The target was coenzyme PQQ synthesis protein D (PqqD) from Synechococcales, a small protein that helps bacteria make the cofactor pyrroloquinoline quinone. The site of interest was a largely helical surface, bordered by loops and a stretch of strand, and the binder was a nanobody of 126 residues.

Target sequence: MSFQRLMTSSTKRFKQHHHAVCTELDGEVALFQSKTCDYLVLNETGSAIWKVLKAQPTLPEICKHLQDEYEVAPDECKLSVEAWLEAALEKNVIVVVDD

Starting nanobody: EVQLQASGGGLVQAGGSLRLSCAASGRISRNYIMAWFRQAPGKEREFVTAILLSSGSTSYTDSVKGRFTISRDNAKNTVYLEMNSLKPEDTAVYYCATIDPRRSIFLSGSGGYDYWGQGTQVTVSS

Predicted structure:
């Protein structure tokens, strides 16, 4: 079972990592993980997802929120959010919520 | 640095099929999205389809749903576009491109894509 199949489960929830902070690096807004020194540059899209993570949502819940705010097709939204979450996990700025 | 090579275009009759390939050289992160765009004569470049390399999740523009299929072979760093039931309005130069998903949730907009391949011509005759 690949990590990606676990990521697409409708039951997995995501939250902000408590050591990840929004900061300015080299004139750009980014998430900085203070323990690993990883960072992830935030644009408008990333900032929108980051804010939704405060509610510890599932992937479908993130997509629902973004589709309510933006004119984006469901398939396009799901694909983009999956990719963003994968990048954010790789950079240690978010975590999967333990049950 | 990523370089993309699109291939497989050609001339085909309406109702026919073609398979395009986009081979990536260099290392592409598994969380990148690869997409196909097309540009018909006198028109702007438009989104056709995209795939997330890690999961295989896809998105299609409405005009190609049910006729086109995108797939990937991560071992070869290659994506494919299988085009069936081709119509004259599918005639265009087809481009593949990649985007870092950190850049946009709007995959249909070409301005966010980091790397572009050379186009491959698809011509569908009546």
């Amino acid at each position: 079972m690949s990590f990606q199949r676990l990521m697409t489960s409708s039951t997995k929830r995501f939250k902000q990592h408590h050591h990840a902070v929004c900061t300015e690096l080299d004139g750009e807004v980014a998430l900085f993980q203070s323990k690993t020194c990883d960072y992830l540059v935030l644009n408008e899209t990333g900032s929108a997802i980051w804010k939704v993570l405060k509610a510890q949502p599932t992937l479908p819940e993130i997509c629902k929120h973004l589709q309510d705010e933006y004119e984006v097709a469901p398939d396009e939204c799901k694909l983009s959010v999956e990719a963003w979450l994968e990048a954010a996990l790789e950079k240690n700025v978010i975590v999967v919520v333990d049950d | 640095e990523v370089q993309l090579q699109a291939s497989g275009g050609g001339l085909v009759q309406a109702g026919g099929s073609l398979r395009l390939s986009c081979a990536a050289s260099g290392r592409i992160s598994r969380n990148y999205i690869m997409a196909w765009f097309r540009q018909a004569p006198g028109k702007e470049r438009e989104f056709v389809t995209a795939i997330l390399l890690s999961s295989g999740s896809t998105s299609y523009t409405d005009s190609v749903k049910g006729r086109f299929t995108i797939s990937r072979d991560n071992a070869k760093n290659t994506v494919y576009l299988e085009m069936n039931s081709l119509k004259p309005e599918d005639t265009a130069v087809y481009y593949c491109a990649t985007i870092d998903p950190r850049r946009s949730i709007f995959l249909s907009g070409s301005g966010g894509y980091d790397y572009w391949g050379q186009g491959t011509q698809v011509t569908v005759s009546s």

Residues are numbered sequentially along each chain, not by an antibody scheme. All structures and binding effects here are model predictions, and experiments might show something different. Each candidate was built on the running best and compared with it, beginning with the starting nanobody, which the model could not place reliably on the target.

The first candidate carried p.Leu52Trp, in the binder's CDR2, and was predicted to weaken binding. The swap put a large indole ring in place of a branched aliphatic side chain. Neither version had a dependable binding position, so contacts could not explain the result.

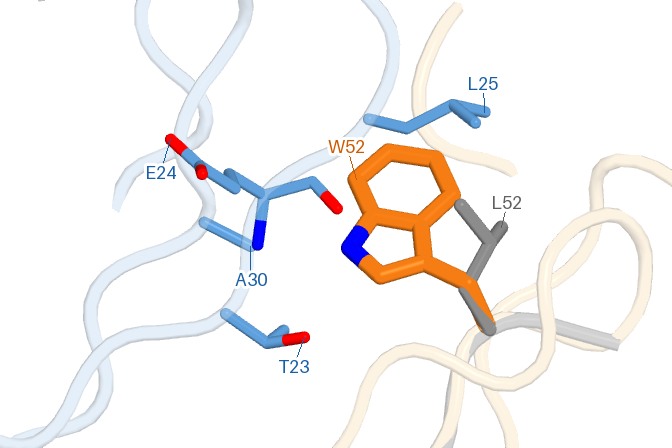
The swap p.Leu52Trp near the target's Thr23, Glu24, Leu25 and Ala30, with the old binder laid onto the new pose, the old side chain gray, the new one orange and target residues blue. The close-ups each come from a single predicted structure, whose polar contacts are dashed; only those that persist from model to model count as bonds in the text.

With p.Ser54His, also in CDR2, the nanobody was expected to be a weaker binder. Histidine offered a larger polar group than serine, but the placement stayed uncertain and no partner could be assigned to it.

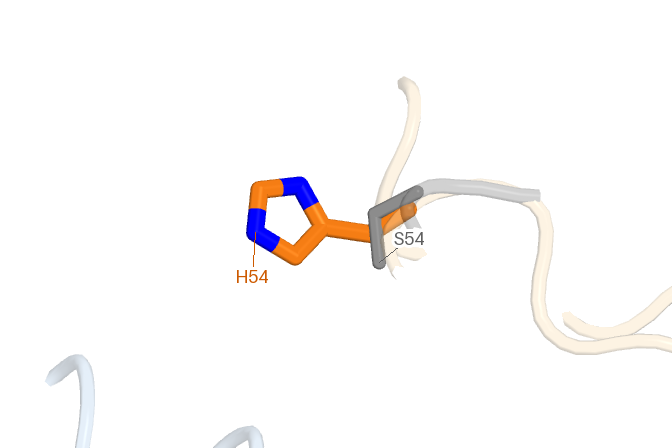
The swap p.Ser54His, with the old binder laid onto the new pose and no target residue near enough to draw.

In CDR3, p.Arg103Met was expected to reduce affinity. It removed a positive charge while keeping a long, flexible side chain, and again gave no trustworthy complex to interpret.

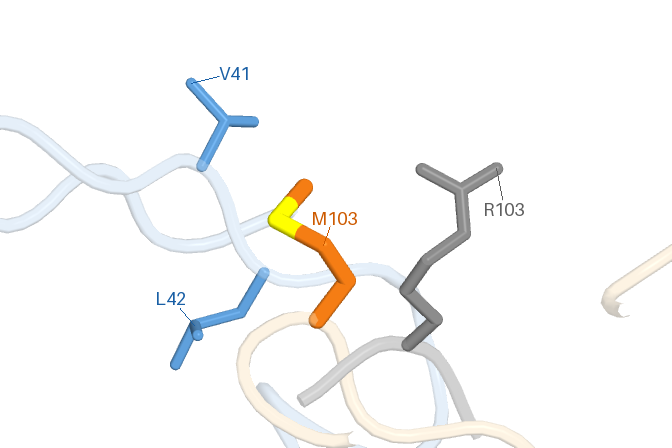
The swap p.Arg103Met beside the target's Val41 and Leu42, with the old binder laid onto the new pose.

Combining p.Leu52Phe with p.Arg103Tyr was predicted to diminish binding. Aromatic rings in both CDR2 and CDR3 left the docking unresolved, and this candidate could not separate the effects of the two swaps.

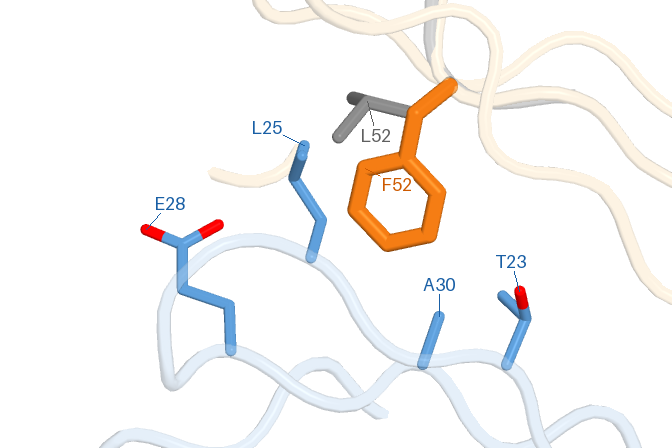
The swap p.Leu52Phe from the paired candidate, near the target's Thr23, Leu25, Glu28 and Ala30, with the old binder laid onto the new pose.

Taken alone, p.Leu52Phe was predicted to weaken binding too. Like tryptophan, phenylalanine here did not settle the nanobody on a site, and the starting sequence remained the running best.

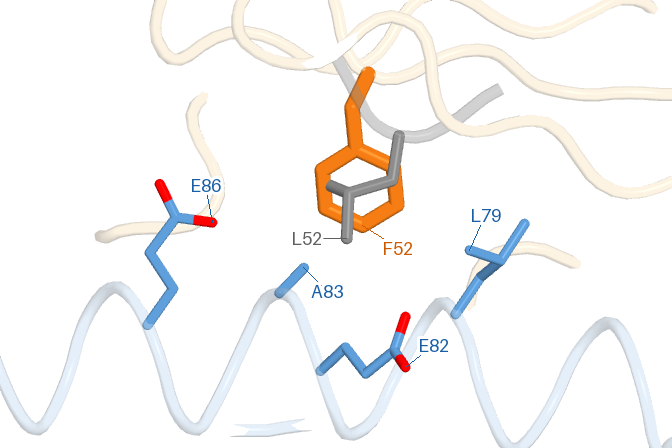
The swap p.Leu52Phe with the target's Leu79, Glu82, Ala83 and Glu86.

The CDR3 swap p.Arg102Phe was predicted to strengthen binding greatly. A well-defined complex appeared, with the new ring lying against the target's Leu40 and Leu42, on the strand, and Trp84, Ala87 and Ala88, on a helix. Such a nonpolar patch is a poor home for a charged arginine, whereas a phenyl ring can be buried there cheaply, which probably anchored the loop. This candidate became the running best.

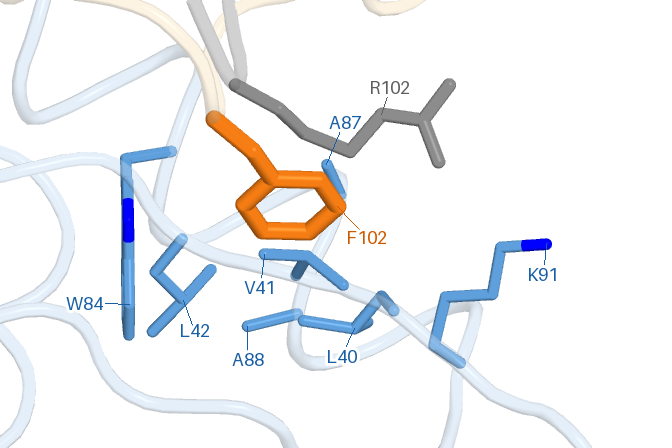
The swap p.Arg102Phe among the target's Leu40, Leu42, Trp84, Ala87 and Ala88.

Further along CDR3, p.Ser108Phe was expected to enhance affinity. The serine had hydrogen-bonded to the target's Glu76 through both side chain and backbone. Phenylalanine kept the backbone bond and rested against the target's Ala73 and Glu76. The binder's Leu107 also gained contact with the target's Ser80, while the binder's Leu52 lost the target's Leu79. Covering more surface seemed to be worth more than the hydroxyl's bond, and the swap was carried forward.

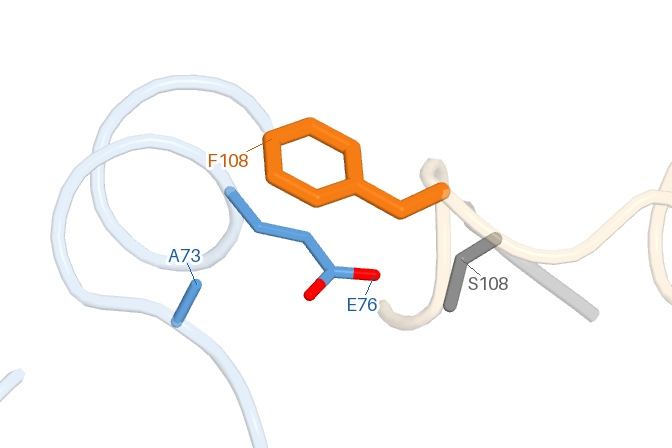
The swap p.Ser108Phe with the target's Ala73 and Glu76.

A candidate with p.Arg103Gly was expected to be a much weaker binder. The backbone of Arg103 had hydrogen-bonded to the target's Asn43, which glycine only grazed. Nearby, the binder's Ile105 lost contact with the target's Tyr70 and Val72, along with its backbone bond to Ser80. Glycine's flexibility may have loosened CDR3 in this particular sequence.

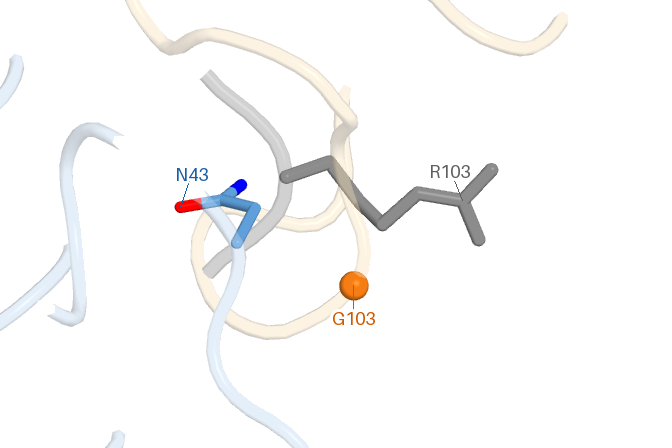
The swap p.Arg103Gly beside the target's Asn43.

Together, p.Phe102Gln and p.Phe108Ile were predicted to diminish binding sharply. Polar Gln102 merely brushed the target's Tyr39, Leu40, Val41 and Lys91 instead of filling the nonpolar patch, and Ile108 lost the backbone bond to the target's Glu76. The nanobody shifted, making new contacts but giving up hydrogen bonds to the target's Asn43, Thr45 and Glu82. Removing both rings plausibly unseated CDR3, though neither swap could be blamed alone.

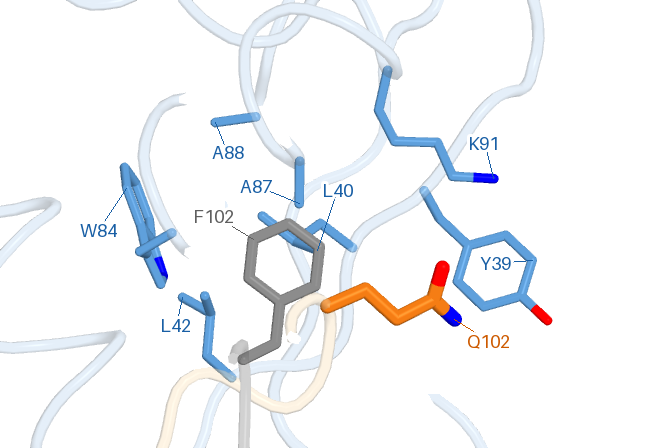
The swap p.Phe102Gln with the target's Tyr39, Leu40, Leu42, Trp84, Ala87, Ala88 and Lys91.

The pair p.Ile105Leu and p.Phe108Leu was expected to reduce affinity greatly. Ile105 had nestled among the target's Thr45, Leu66, Tyr70, Val72 and Ser80, with backbone bonds to Thr45 and Ser80. Leucine lost those bonds and moved toward the target's Ile49 and Trp84. Leu108 held the target's Glu76 but not Ala73, and the binder's Leu107 lost its packing on the helix, although its neighbour Phe106 found new contacts. Both swaps preserved hydrophobic character, suggesting that shape mattered at one or both positions.

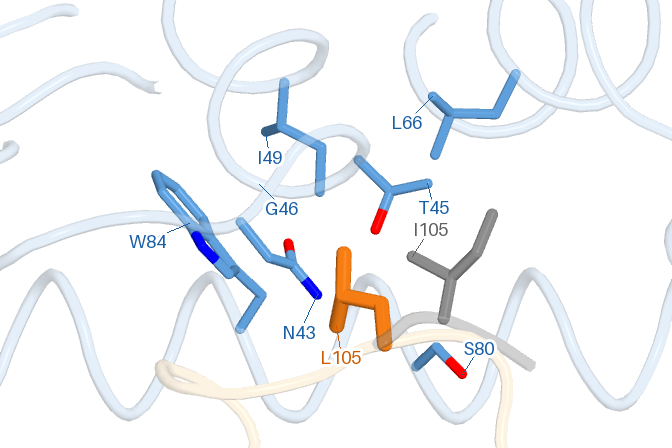
The swap p.Ile105Leu with the target's Thr45, Ile49, Leu66, Ser80 and Trp84.

Back in CDR2, p.Ser55Gly was predicted to leave binding about the same. The serine's hydrogen bond to the target's Glu82 gave way to a faint contact with the target's Gln4. That bond apparently added little, as is common where water can substitute for a partner, and the running best stayed unchanged.

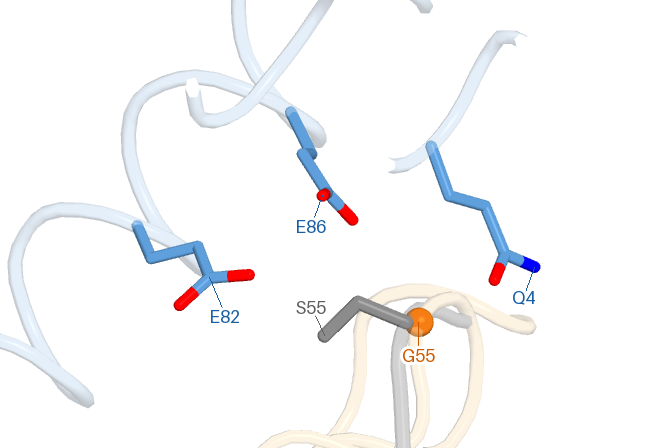
The swap p.Ser55Gly with the target's Gln4, Glu82 and Glu86.

Pairing p.Arg103Gly with p.Gly109Arg, both in CDR3, was predicted to boost binding. This time Gly103 kept the backbone bond to the target's Asn43, and the binder's Phe102 added its own. Gly109 had only skimmed the target's Glu76, whereas arginine hydrogen-bonded to the backbone of the target's Glu71. The binder's Pro101 gained the target's Ala87, while the binder's Ile105 lost the target's Leu66 and Tyr70 and its bond to Thr45. Since p.Arg103Gly alone had fared so poorly, its effect evidently depended on position 109. Both swaps entered the running best.

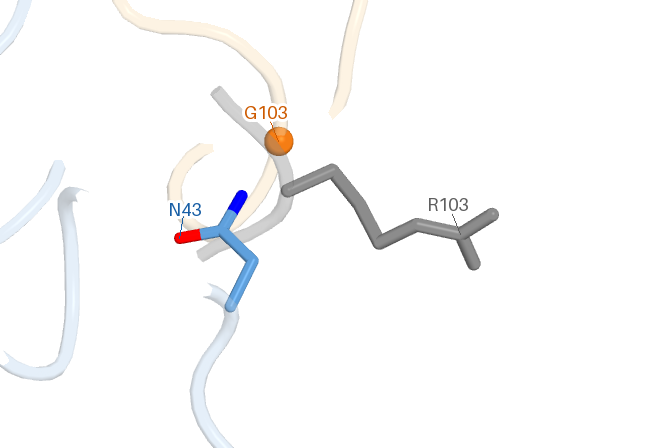
The swap p.Arg103Gly from the paired candidate, beside the target's Asn43.

On its own, p.Phe108Ile was predicted to weaken binding severely. The ring had covered the target's Ala73, Asp75 and Glu76, with a backbone bond to Glu76. Isoleucine lost that bond and lay against the target's Glu76, Leu79 and Ser80 instead. Despite some gains elsewhere, the binder's Asn31 and Phe102 lost their bonds to the target's Glu90 and Asn43, respectively. A flat ring probably suited this surface better than a side chain branched close to the backbone.

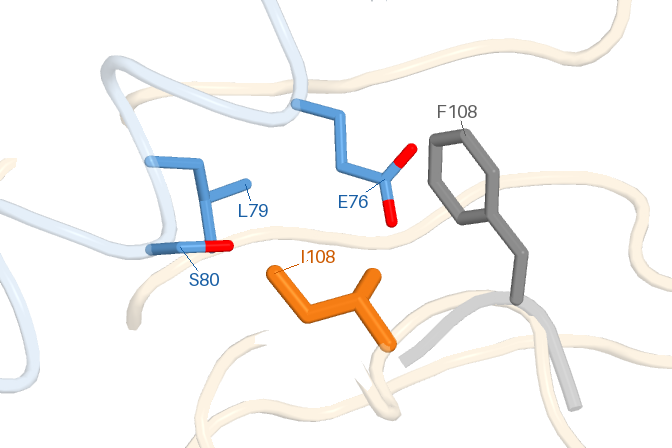
The swap p.Phe108Ile with the target's Glu76, Leu79 and Ser80, the old binder laid onto the new pose.

Little change in affinity was expected from p.Gly103Ser. Serine preserved the bond to the target's Asn43, which needed only the binder's backbone. The binder's Phe106 gained the target's Thr45 as the binder's Pro101 lost the target's Ala87. Gly103 was retained.

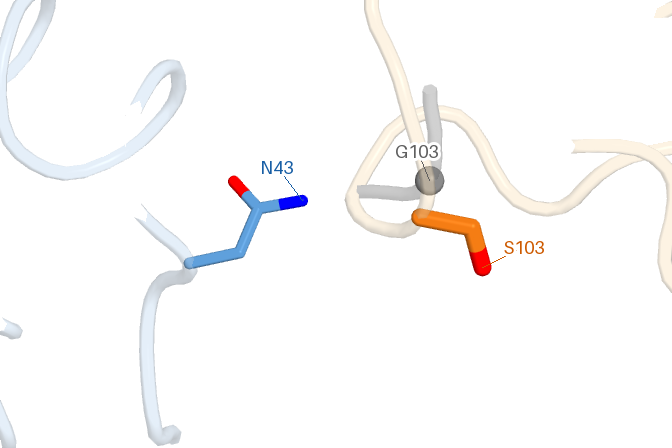
The swap p.Gly103Ser beside the target's Asn43.

Revisited in the current background, p.Leu52Phe was predicted neither to strengthen nor to weaken binding appreciably. Leucine had touched the target's Glu82 and Ala83, and the ring extended this to Leu79 and Glu86, while the binder's Asn31 lost its contact with that same Glu86. The ring may simply have traded one contact for another, and it was not adopted.

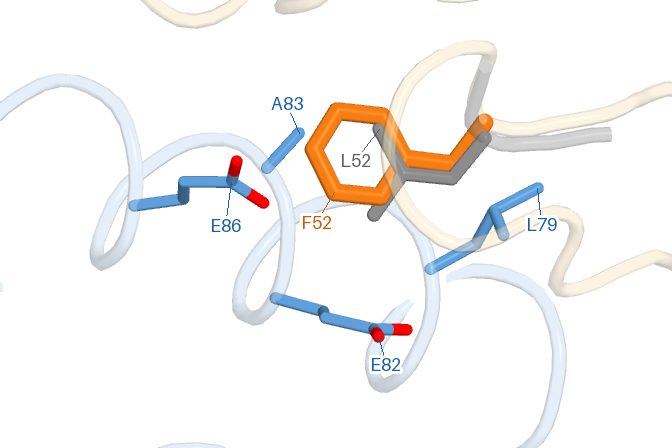
The swap p.Leu52Phe against the target's Leu79, Glu82, Ala83 and Glu86.

With p.Arg109Ser, the nanobody was expected to bind about as well as the running best. Serine gave up the bond to the backbone of the target's Glu71 and made only slight contact with the target's Glu76. Arginine's charge and reach therefore seemed dispensable. The earlier benefit may have come from replacing a flexible glycine, though the contacts did not establish this. Arg109 stayed.

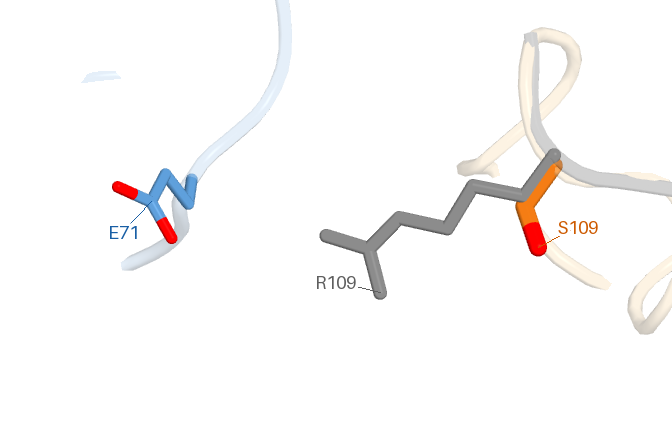
The swap p.Arg109Ser near the target's Glu71.

In CDR1, p.Ile33Tyr was expected to reduce affinity steeply. Isoleucine had sat against the target's Leu79 and Ala83. Tyrosine kept those contacts and added hydrogen bonds to the backbone of the target's Leu79 and Ser80, but the binder's Ile105 lost its own bond to Ser80. The larger side chain may have intruded on the part of the helix used by CDR3, so that new hydrogen bonds came at the cost of overall fit.

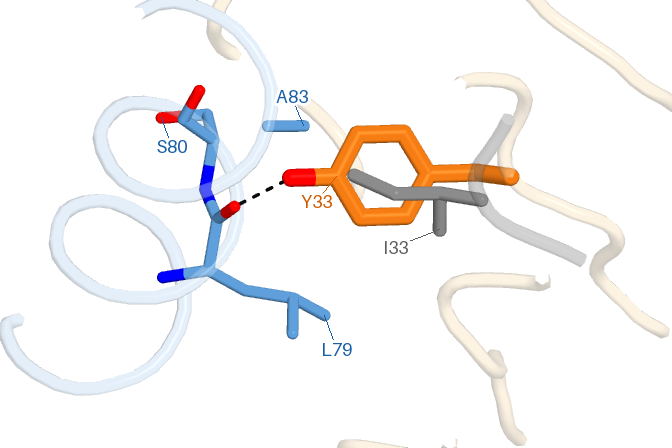
The swap p.Ile33Tyr with the target's Leu79, Ser80 and Ala83.

The CDR2 swap p.Ser57Ala left predicted binding essentially unchanged. Without the hydroxyl, a hydrogen bond to the target's Glu82 disappeared, leaving glancing contacts with the target's Arg5, Leu79 and Glu82. A salt bridge between the binder's Arg30 and the target's Glu90 appeared and may have compensated. The serine was kept.

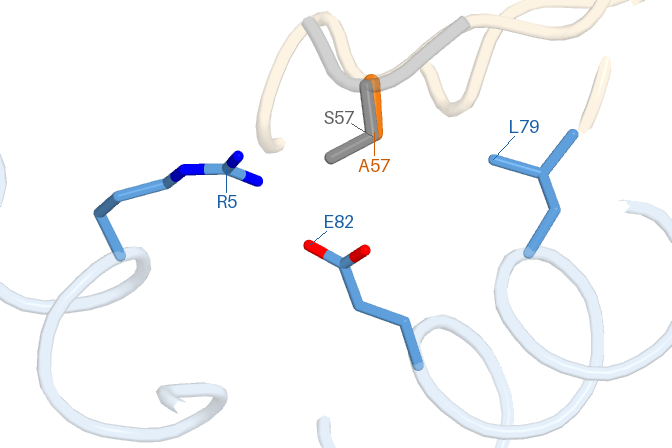
The swap p.Ser57Ala with the target's Arg5, Leu79 and Glu82.

For p.Leu52His, the expected affinity was also about level with the running best. Histidine kept contact with the target's Ala83 and exchanged packing against Glu82 for a hydrogen bond to Glu86. This partly polar stretch of helix seemed to accept either chemistry, and Leu52 remained.

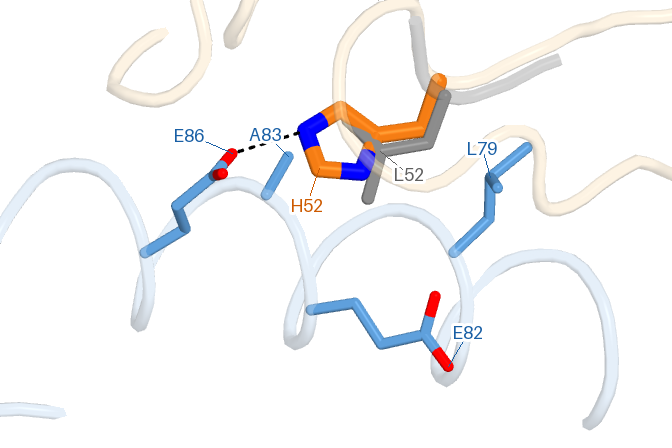
The swap p.Leu52His with the target's Leu79, Glu82, Ala83 and Glu86.

The best design overall carried p.Arg102Phe, p.Arg103Gly, p.Ser108Phe and p.Gly109Arg, all in CDR3. It had a confidently modelled interface and was expected to be a far stronger binder than the starting nanobody.

Final nanobody: EVQLQASGGGLVQAGGSLRLSCAASGRISRNYIMAWFRQAPGKEREFVTAILLSSGSTSYTDSVKGRFTISRDNAKNTVYLEMNSLKPEDTAVYYCATIDPFGSIFLFRSGGYDYWGQGTQVTVSS

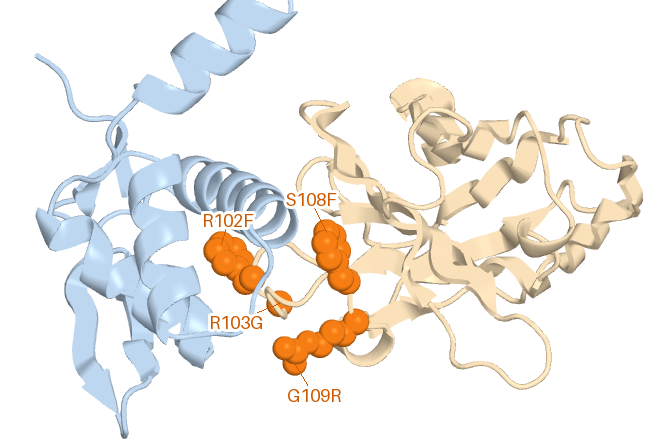
The whole final complex, with the target pale blue, the binder pale orange and the side chains that differ from the start as orange spheres.

The predictions favored a binder that gripped this target mainly through CDR3, with a phenylalanine at position 102 in the nonpolar patch around the target's Leu40, Trp84, Ala87 and Ala88, and another at 108 across the target's Ala73, Asp75 and Glu76. Between them, the binder's Ile105, Phe106 and Leu107 supplied hydrophobic contact with the target's Thr45, Tyr70, Val72, Leu79 and Ser80, while the loop's backbone bonded to the target's Asn43, Glu76 and Ser80. Glycine or serine served at binder position 103 when 109 was arginine, and arginine or serine served at 109 when 103 was glycine. In CDR1, the compact Ile33 was preferred to tyrosine. CDR2 was more tolerant once the complex was defined, accepting leucine, phenylalanine or histidine at 52 and the loss of either hydroxyl at 55 or 57.

The predictions argued against arginine at binder position 102, isoleucine at 108, tyrosine at 33 and glycine at both 103 and 109, as well as the paired swaps to Gln102 with Ile108 and to Leu105 with Leu108. Above all, they favored well-fitted nonpolar side chains that preserved the backbone bonds of CDR3 over additional side-chain hydrogen bonds.